# Tuning a nanobody against a Spo0A homolog

The starting design is a 125-residue nanobody, modelled against a helix and neighbouring strand of the stage 0 sporulation protein A homolog from Desulfotruncus arcticus DSM 17038.

Target: MKVYLLEAEGETLDKMLLWLSENALVKVVAVFAKPDDLLKRIARENPDLVFIRLGNDEIPGLKTGGIVMALDQNIRVVFVSDERDYALNAYEIGAYGYLLCPVTKDKFDKLVRHK

Starting nanobody: QVQLVETGGGLVQAGGSLRLSCAASGRSISNLYIAWFRQAPGTEREFVALILRSGITNYADSVKGRFVISRDNDKNMAYLQMNSLKSEDTAIYYCGAPRASDGFNLKDYKDYHYWGQGTQVTVSS

Co-folded model of the target and the binder:
């Protein structure tokens, strides 16, 4: 399994990286600060799962997730946010999941495990 | 580019302690994920310990409770305090760092880009 992370940072990113490193199904992890770098990487190497951290302005992250799913509908996109309010918007664009911070290992592992 | 240099290896009696140092140059260590790996002759490098940018640490089961990884961002240094050393800990110890965008697993040495030259640790029984 290949997992890409966009705009995750701080303790949340570090926890996710550690949990991914402990999962035998995960072979490759890549971390991106900018949407364009993520999309460039997807063009040459498709992931199975993408986590997108939503900031104070949710629109750029939701848009990027939509582009990822439009490039390949088999890519699972999960949004990570401090705000519950964007979950409906995420589902409307076809998100696989939505994680509310603080992220717990149990909820995270369920999304990584589930196909 | 980042350059890593390990120091602090040596010969020690079983049950003793050593502190390894990893000096970074070219980039701030605060922007790196730092891990220690070790290699005995005829084996692959094996994961020992890691420290993430937030300060979260993780250890191989074989060293848990005996080794402590840390860093000092002001000195641009990472450290591995090794206590209660066993003969099985004899190896060349390497500090390394991955490039976050190159694809990696934090515990897979093949995914690390930056390495020091290594420092020998020998534990006599």
């Amino acid at each position: 399994m290949k997992v890409y992370l966009l705009e995750a940072e701080g303790e949340t990113l570090d926890k996710m990286l550690l949990w991914l490193s402990e999962n035998a199904l995960v072979k490759v992890v890549a971390v991106f600060a900018k949407p364009d770098d993520l999309l460039k990487r997807i063009a040459r190497e498709n992931p199975d799962l993408v986590f997108i951290r939503l900031g104070n302005d949710e629109i750029p992250g939701l848009k990027t997730g939509g582009i990822v799913m439009a490039l390949d509908q088999n890519i699972r996109v999960v949004f990570v946010s401090d705000e519950r309010d964007y979950a409906l918007n995420a589902y409307e664009i076809g998100a696989y999941g939505y994680l509310l911070c603080p992220v717990t290992k149990d909820k995270f592992d369920k999304l990584v495990r589930h196909k | 580019q980042v350059q890593l240099v390990e120091t602090g290896g040596g010969l020690v009696q079983a049950g003793g302690s050593l502190r390894l140092s990893c000096a970074a140059s070219g980039r701030s260590i605060s922007n790196l994920y730092i891990a220690w790996f070790r290699q005995a002759p005829g084996t692959e490098r094996e994961f020992v310990a890691l420290i993430l940018r937030s300060g979260i640490t993780n250890y191989a089961d074989s060293v848990k409770g005996r080794f402590v990884i840390s860093r000092d961002n002001d000195k641009n240094m990472a450290y591995l305090q090794m206590n209660s050393l066993k003969s099985e800990d004899t190896a060349i110890y390497y500090c390394g760092a991955p490039r976050a965008s190159d694809g990696f697993n934090l515990k897979d040495y093949k995914d690390y880009h930056y390495w020091g030259q290594g420092t020998q640790v020998t534990v006599s029984s």

Numbering runs sequentially along each chain, without an antibody scheme. The nanobody's Tyr33 (CDR1), Leu52, Arg53, Ser54 and Asn58 (CDR2), and Leu106 (CDR3) meet the target helix at Asp14, Leu17, Leu18 and Ser21. CDR3 also pairs backbone to backbone with the target strand at Val29 and Val31.

All structures and outcomes here are computed predictions, untested by experiment. Each candidate is built from, and compared with, the best so far: the working design.

## Ile56→Met

Q: Ile56 in CDR2 grazes target Glu11, Asp14, Lys15 and Leu18. Does methionine qualify as an improvement?

A: It doesn't; predicted binding goes down. Such light contacts don't explain why.

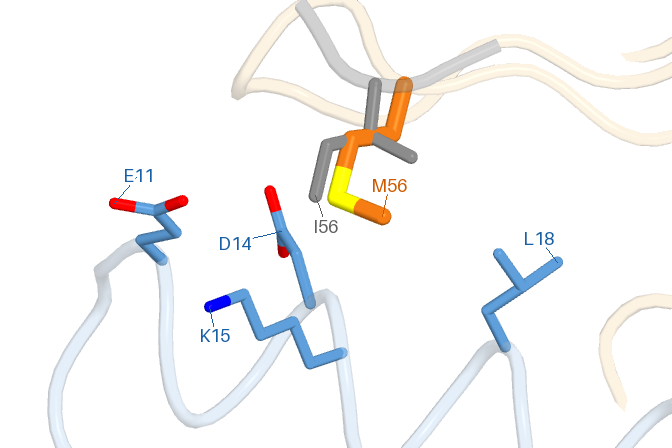
Ile56→Met (old side chain gray, new orange) beside target Glu11, Asp14, Lys15 and Leu18 (blue). Here and below, any dashes link polar atoms that lie close in one sampled model; only those that persist from model to model count as bonds in the text.

## Leu52→Tyr

Q: Leu52 rests against target Asp14. Is tyrosine deleterious?

A: Yes, it is predicted to be. No reliable pose emerges, perhaps because the ring crowds the helix.

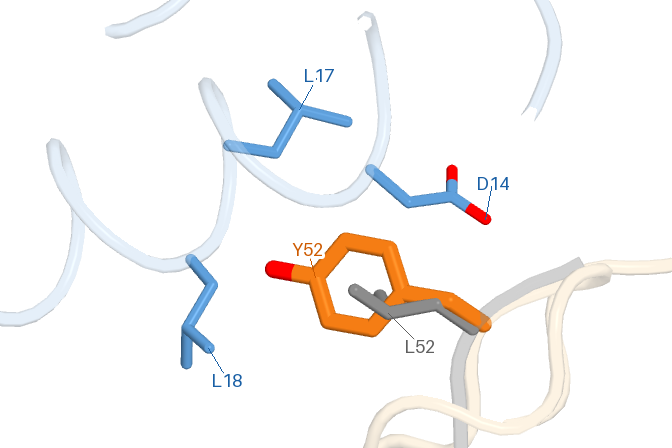
Leu52→Tyr with target Asp14, Leu17 and Leu18.

## Leu106→Trp

Q: Leu106 sits against target Leu17 and Ser21. How well does the nanobody bind with tryptophan here?

A: Probably less well. Its placement becomes uncertain, and the double ring may be too bulky for this spot.

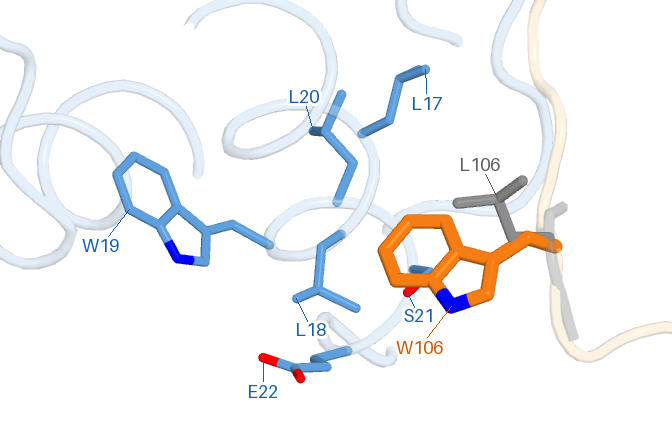
Leu106→Trp overlaid on the earlier pose, near target Leu17 through Glu22.

## Tyr33→Glu + Leu52→Trp + Leu106→Phe

Q: Tyr33 contacts target Leu17, Leu52 meets target Asp14, and Leu106 touches target Leu17 and Ser21. Would these three mutations hurt?

A: Yes, they're predicted to, leaving no dependable pose. Charge beside a leucine and extra bulk are both suspects, but the effects can't be separated.

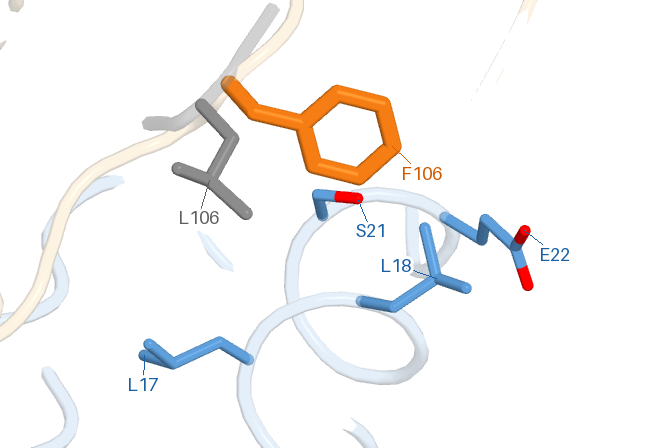
Leu106→Phe overlaid on the earlier pose, near target Leu17, Leu18 and Ser21.

## Ser101→Thr

Q: Ser101 in CDR3 hydrogen-bonds through its backbone to target Arg41. Does threonine help or hurt?

A: It hurts predicted binding, and the pose is unresolved. A branched side chain may suit the loop's shape less well.

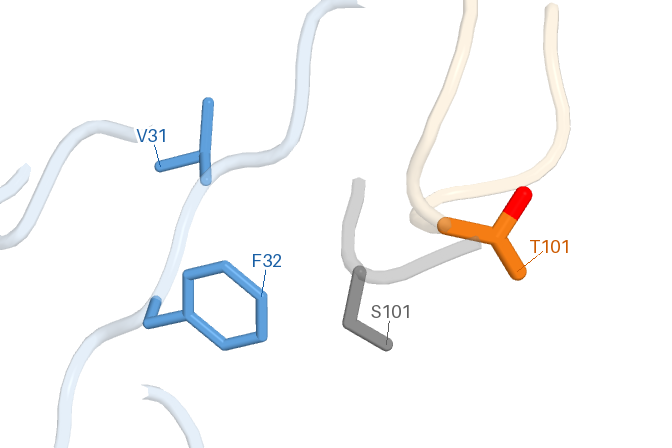
Ser101→Thr with target Val31 and Phe32.

## Asp102→Tyr

Q: Asp102 in CDR3 just brushes target Arg41. Does tyrosine earn a place?

A: It doesn't; predicted binding is about flat. Tyr102 hydrogen-bonds to target Glu9 and lies against target Leu13 and Val31, while nanobody Tyr33 and Ile56 gain helix contacts. But CDR3 loses backbone bonds to target Val31 and Arg41, along with its Phe104 packing, so the changes may cancel.

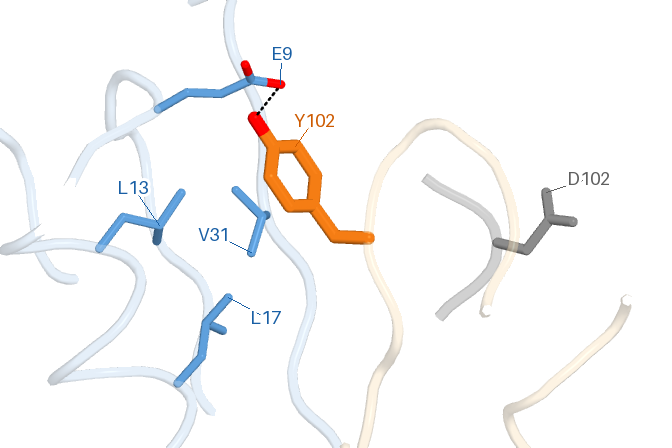
Asp102→Tyr with target Glu9, Leu13 and Val31, the old binder overlaid on the new pose.

## Asn58→Phe + Ala100→Phe + Phe104→Met

Q: Asn58 leans on target Leu18, and Ala100 shares a backbone bond with target Val31. Phe104 covers that valine and pairs with target Val29. Is this trio deleterious?

A: Yes, in the prediction. With no trustworthy pose, the blame can't be assigned.

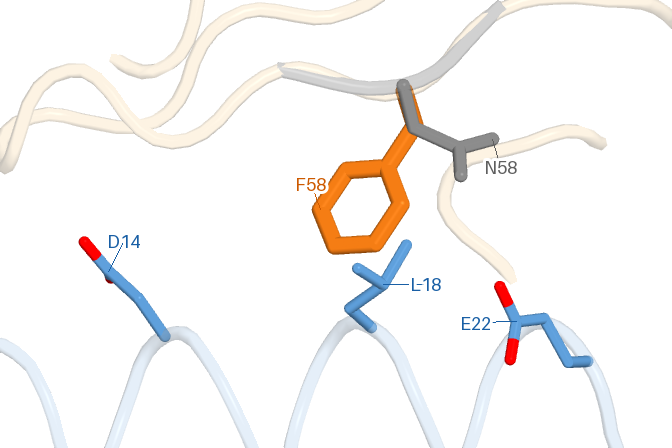
Asn58→Phe overlaid on the earlier pose, near target Asp14, Leu18 and Glu22.

## Lys107→Asn

Q: Lys107 in CDR3 skims target Ser21 and Glu22. How does binding fare with asparagine?

A: Probably worse, with no settled pose. The shorter side chain may not reach the helix.

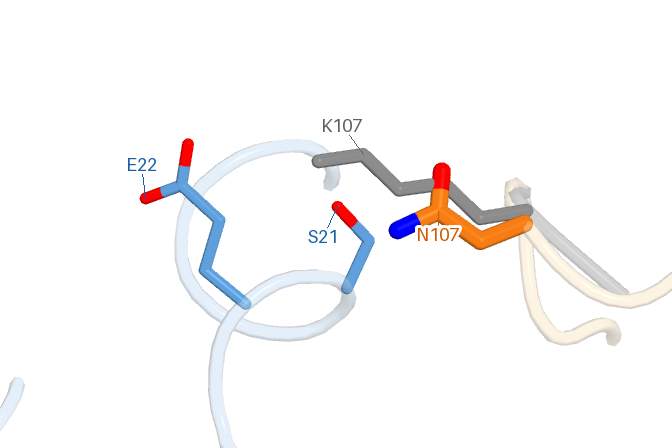
Lys107→Asn overlaid on the earlier pose, near target Ser21 and Glu22.

## Leu106→Tyr

Q: Would replacing Leu106, nestled against target Leu17 and Ser21, with tyrosine hurt?

A: Yes, it's expected to. The contacts are unclear, but as with tryptophan, an aromatic ring seems to fit poorly.

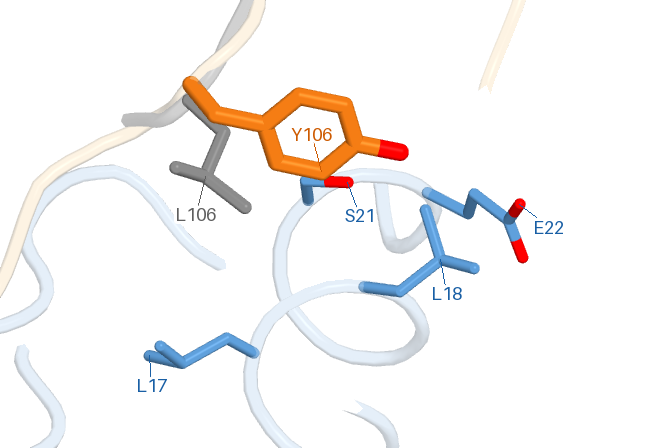
Leu106→Tyr overlaid on the earlier pose, near target Leu17, Leu18 and Ser21.

## Asn58→Pro

Q: Asn58 lies against target Leu18. Does proline help or hurt?

A: It hurts modelled binding and leaves the placement in doubt. Proline removes a backbone NH and may distort the end of CDR2.

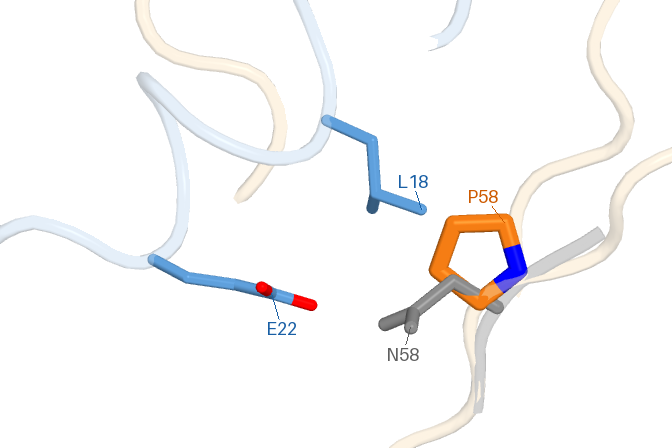
Asn58→Pro overlaid on the earlier pose, near target Leu18 and Glu22.

## Asp102→Glu

Q: Asp102 hardly reaches target Arg41. Does glutamate qualify as an improvement?

A: It qualifies; predicted binding goes up, and Glu102 enters the working design. The longer acid still only grazes that arginine, while nanobody Phe104 gains packing against target Val29. The loop may settle better, though the contacts don't show how.

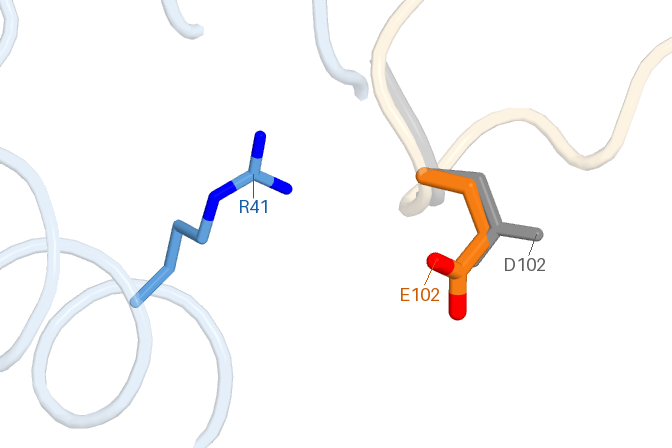
Asp102→Glu with target Arg41.

## Ser101→Gly

Q: Ser101 now touches target Phe32 and keeps its backbone bond to target Arg41. Is glycine deleterious?

A: Yes, predicted binding falls sharply, with no clear pose. Removing the side chain may sacrifice packing and loosen the loop. Threonine also lost ground, suggesting a narrow size preference.

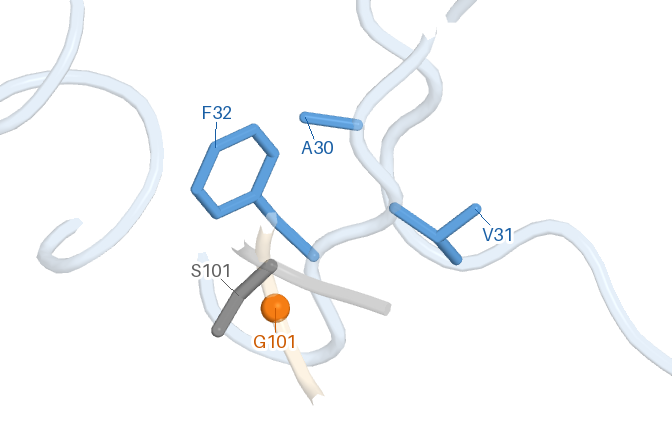
Ser101→Gly overlaid on the earlier pose, near target Ala30, Val31 and Phe32.

## Phe104→Val

Q: Phe104 covers target Val29 and Val31 and bonds to the former's backbone. How well does the valine version bind?

A: Probably far less well, and its pose is uncertain. In this loop, valine may be too small to replace the ring's hydrophobic contact.

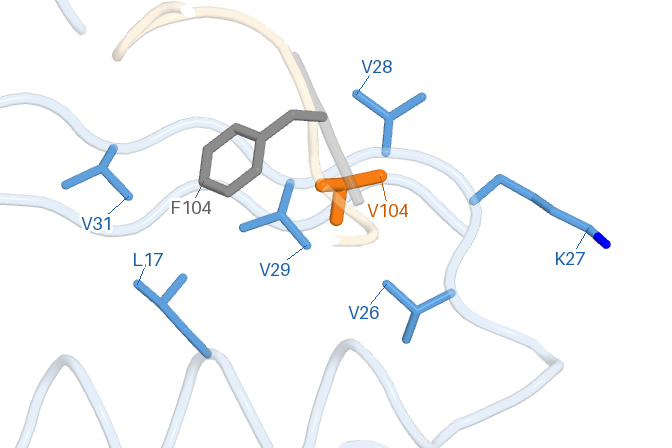
Phe104→Val overlaid on the earlier pose, near target Leu17, Val29 and Val31.

## Phe104→Trp

Q: Would enlarging Phe104 to tryptophan, over the same target valines, hurt?

A: Yes, it's predicted to hurt badly. No convincing pose appears; the space between strand and helix may be too tight.

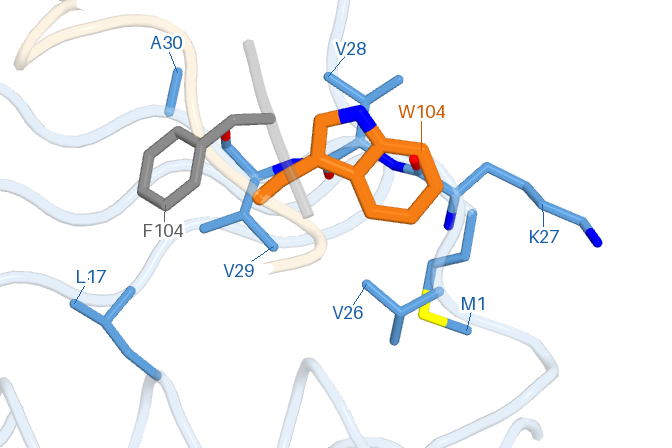
Phe104→Trp overlaid on the earlier pose, near target Leu17 and Val26 through Ala30.

## Leu52→Thr

Q: Leu52 still abuts target Asp14. Does threonine help or hurt?

A: It greatly hurts computed binding, leaving the contacts undefined. Smaller and larger replacements have both lost ground, so leucine's shape probably matters.

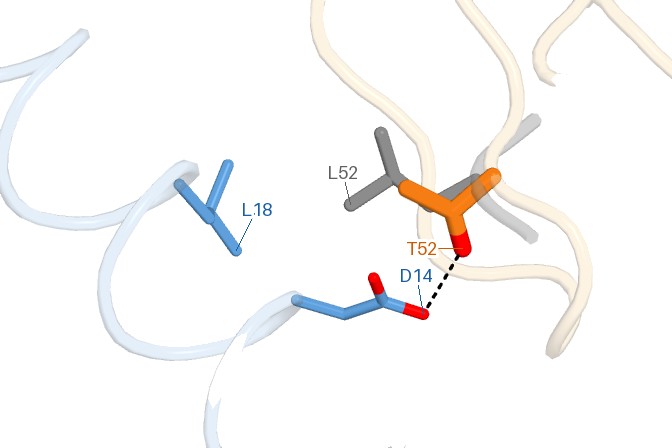
Leu52→Thr with target Asp14 and Leu18.

## Gly103→Asn + Phe104→Val + Lys107→Phe

Q: Gly103 lightly touches target Val28 through Ala30 and Arg41. Phe104 holds target Val29 and Val31, and Lys107 brushes target Ser21 and Glu22. Does this combination earn a place?

A: It does; predicted binding rises, and all three join the working design. Asn103 hydrogen-bonds to target Arg41, Val104 keeps the backbone bond but loses the ring's packing, and Phe107 spreads over target Leu18, Ser21 and Glu22. Nanobody Ile56 and Leu106 gain helix contacts, while Ala100 and Ser101 lose their backbone bonds to the target.

Valine alone was very damaging, so one or both partners apparently compensate, perhaps by covering more of the helix.

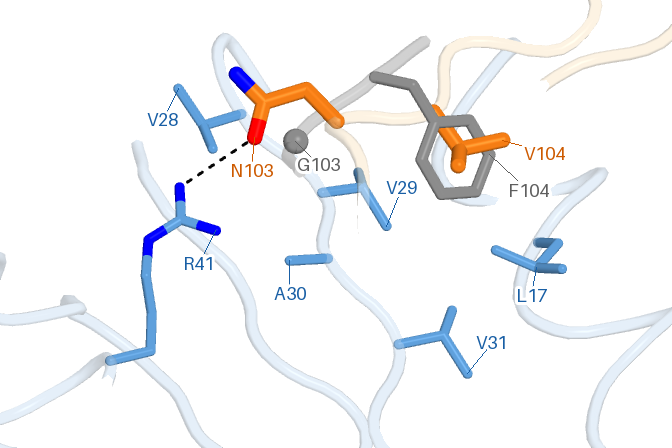
Phe104→Val + Gly103→Asn with target Leu17, Val28 through Val31, and Arg41.

## Arg53→Tyr

Q: Arg53 now forms a salt bridge with target Glu9. Is tyrosine deleterious?

A: Yes, strongly so in the prediction, which finds no secure pose. Losing the charge pair is a likely cause.

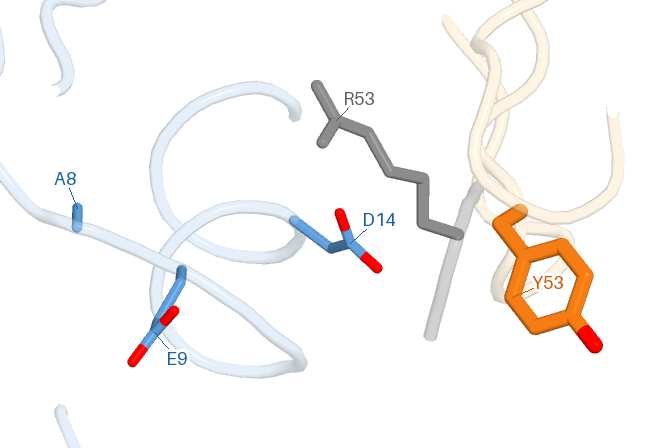
Arg53→Tyr with target Ala8, Glu9 and Asp14.

## Ala100→Pro

Q: Ala100 currently has no lasting target contact. How well does the nanobody bind with proline?

A: Probably better, so the working design takes Pro100. It rests on target Val31 and restores the backbone bond there. Nanobody Ser101 touches target Phe32, and the backbones of nanobody Ser101 and Glu102 replace Asn103 in bonding to target Arg41. Proline's rigidity plausibly holds CDR3 in a shape that matches the strand.

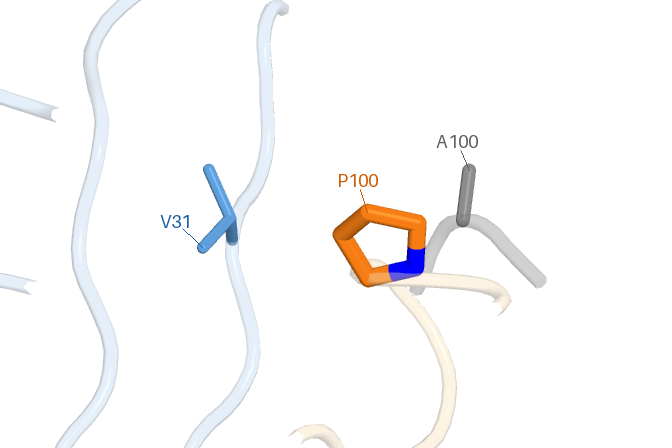
Ala100→Pro with target Val31, the old binder overlaid on the new pose.

## Asn58→Tyr

Q: Asn58 remains against target Leu18. Would tyrosine hurt?

A: Yes, a large loss is predicted, with no reliable placement. Together with the proline result, this suggests a snug site suited to asparagine.

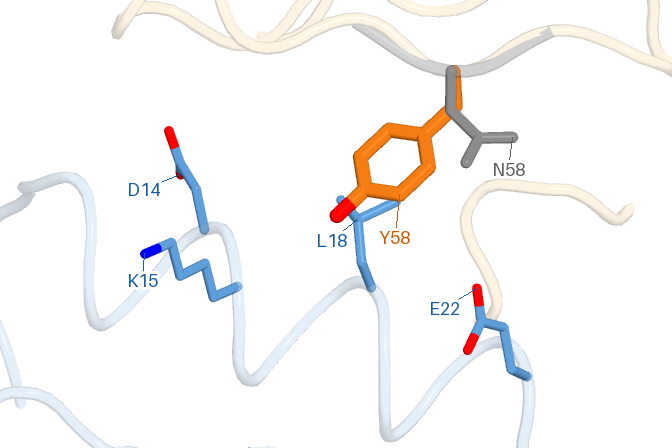
Asn58→Tyr overlaid on the earlier pose, near target Asp14, Lys15, Leu18 and Glu22.

## The final design

The best design carries Ala100→Pro + Asp102→Glu + Gly103→Asn + Phe104→Val + Lys107→Phe. Its interface is confidently modelled, and it is predicted to bind far better than the start.

Final nanobody: QVQLVETGGGLVQAGGSLRLSCAASGRSISNLYIAWFRQAPGTEREFVALILRSGITNYADSVKGRFVISRDNDKNMAYLQMNSLKSEDTAIYYCGAPRPSENVNLFDYKDYHYWGQGTQVTVSS

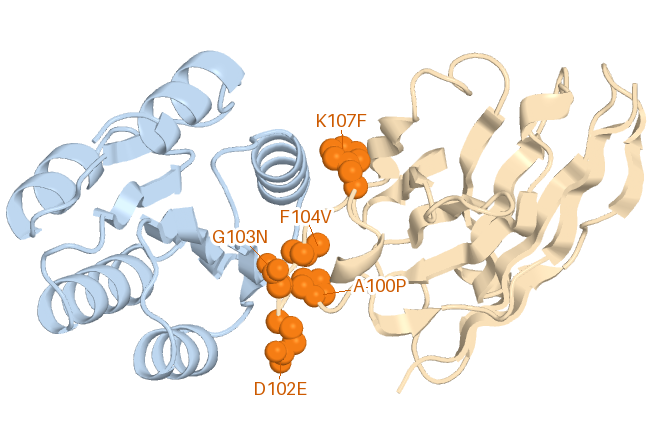
The final complex, with the target pale blue, the nanobody pale orange and mutated side chains as orange spheres.

## What this target wants

Along the target strand, the predictions favor a well-shaped CDR3 backbone. Rigid Pro100 pairs with target Val31, and Asn103 and Val104 bond to target Val29. Small Ser101 and acidic Glu102 offer their backbones to target Arg41. Valine at nanobody position 104 is favored only in the company of Asn103 and Phe107; in the earlier loop, phenylalanine does far better than valine or tryptophan.

Along the helix, they favor hydrophobic cover of target Leu17, Leu18 and Ser21, shared among nanobody Tyr33, Leu106 and Phe107. CDR2 does best unchanged: Leu52 and hydrogen-bonding Ser54 at target Asp14, Ile56 at target Lys15, and compact Asn58 at target Leu18. Nanobody Arg53 also looks worth keeping, although its salt bridge is not a steady feature of the final model.

On the nanobody, the predictions argue against aromatic rings at 52, 53, 58 and 106, threonine at 52, methionine at 56, proline at 58, glycine or threonine at 101, and asparagine at 107.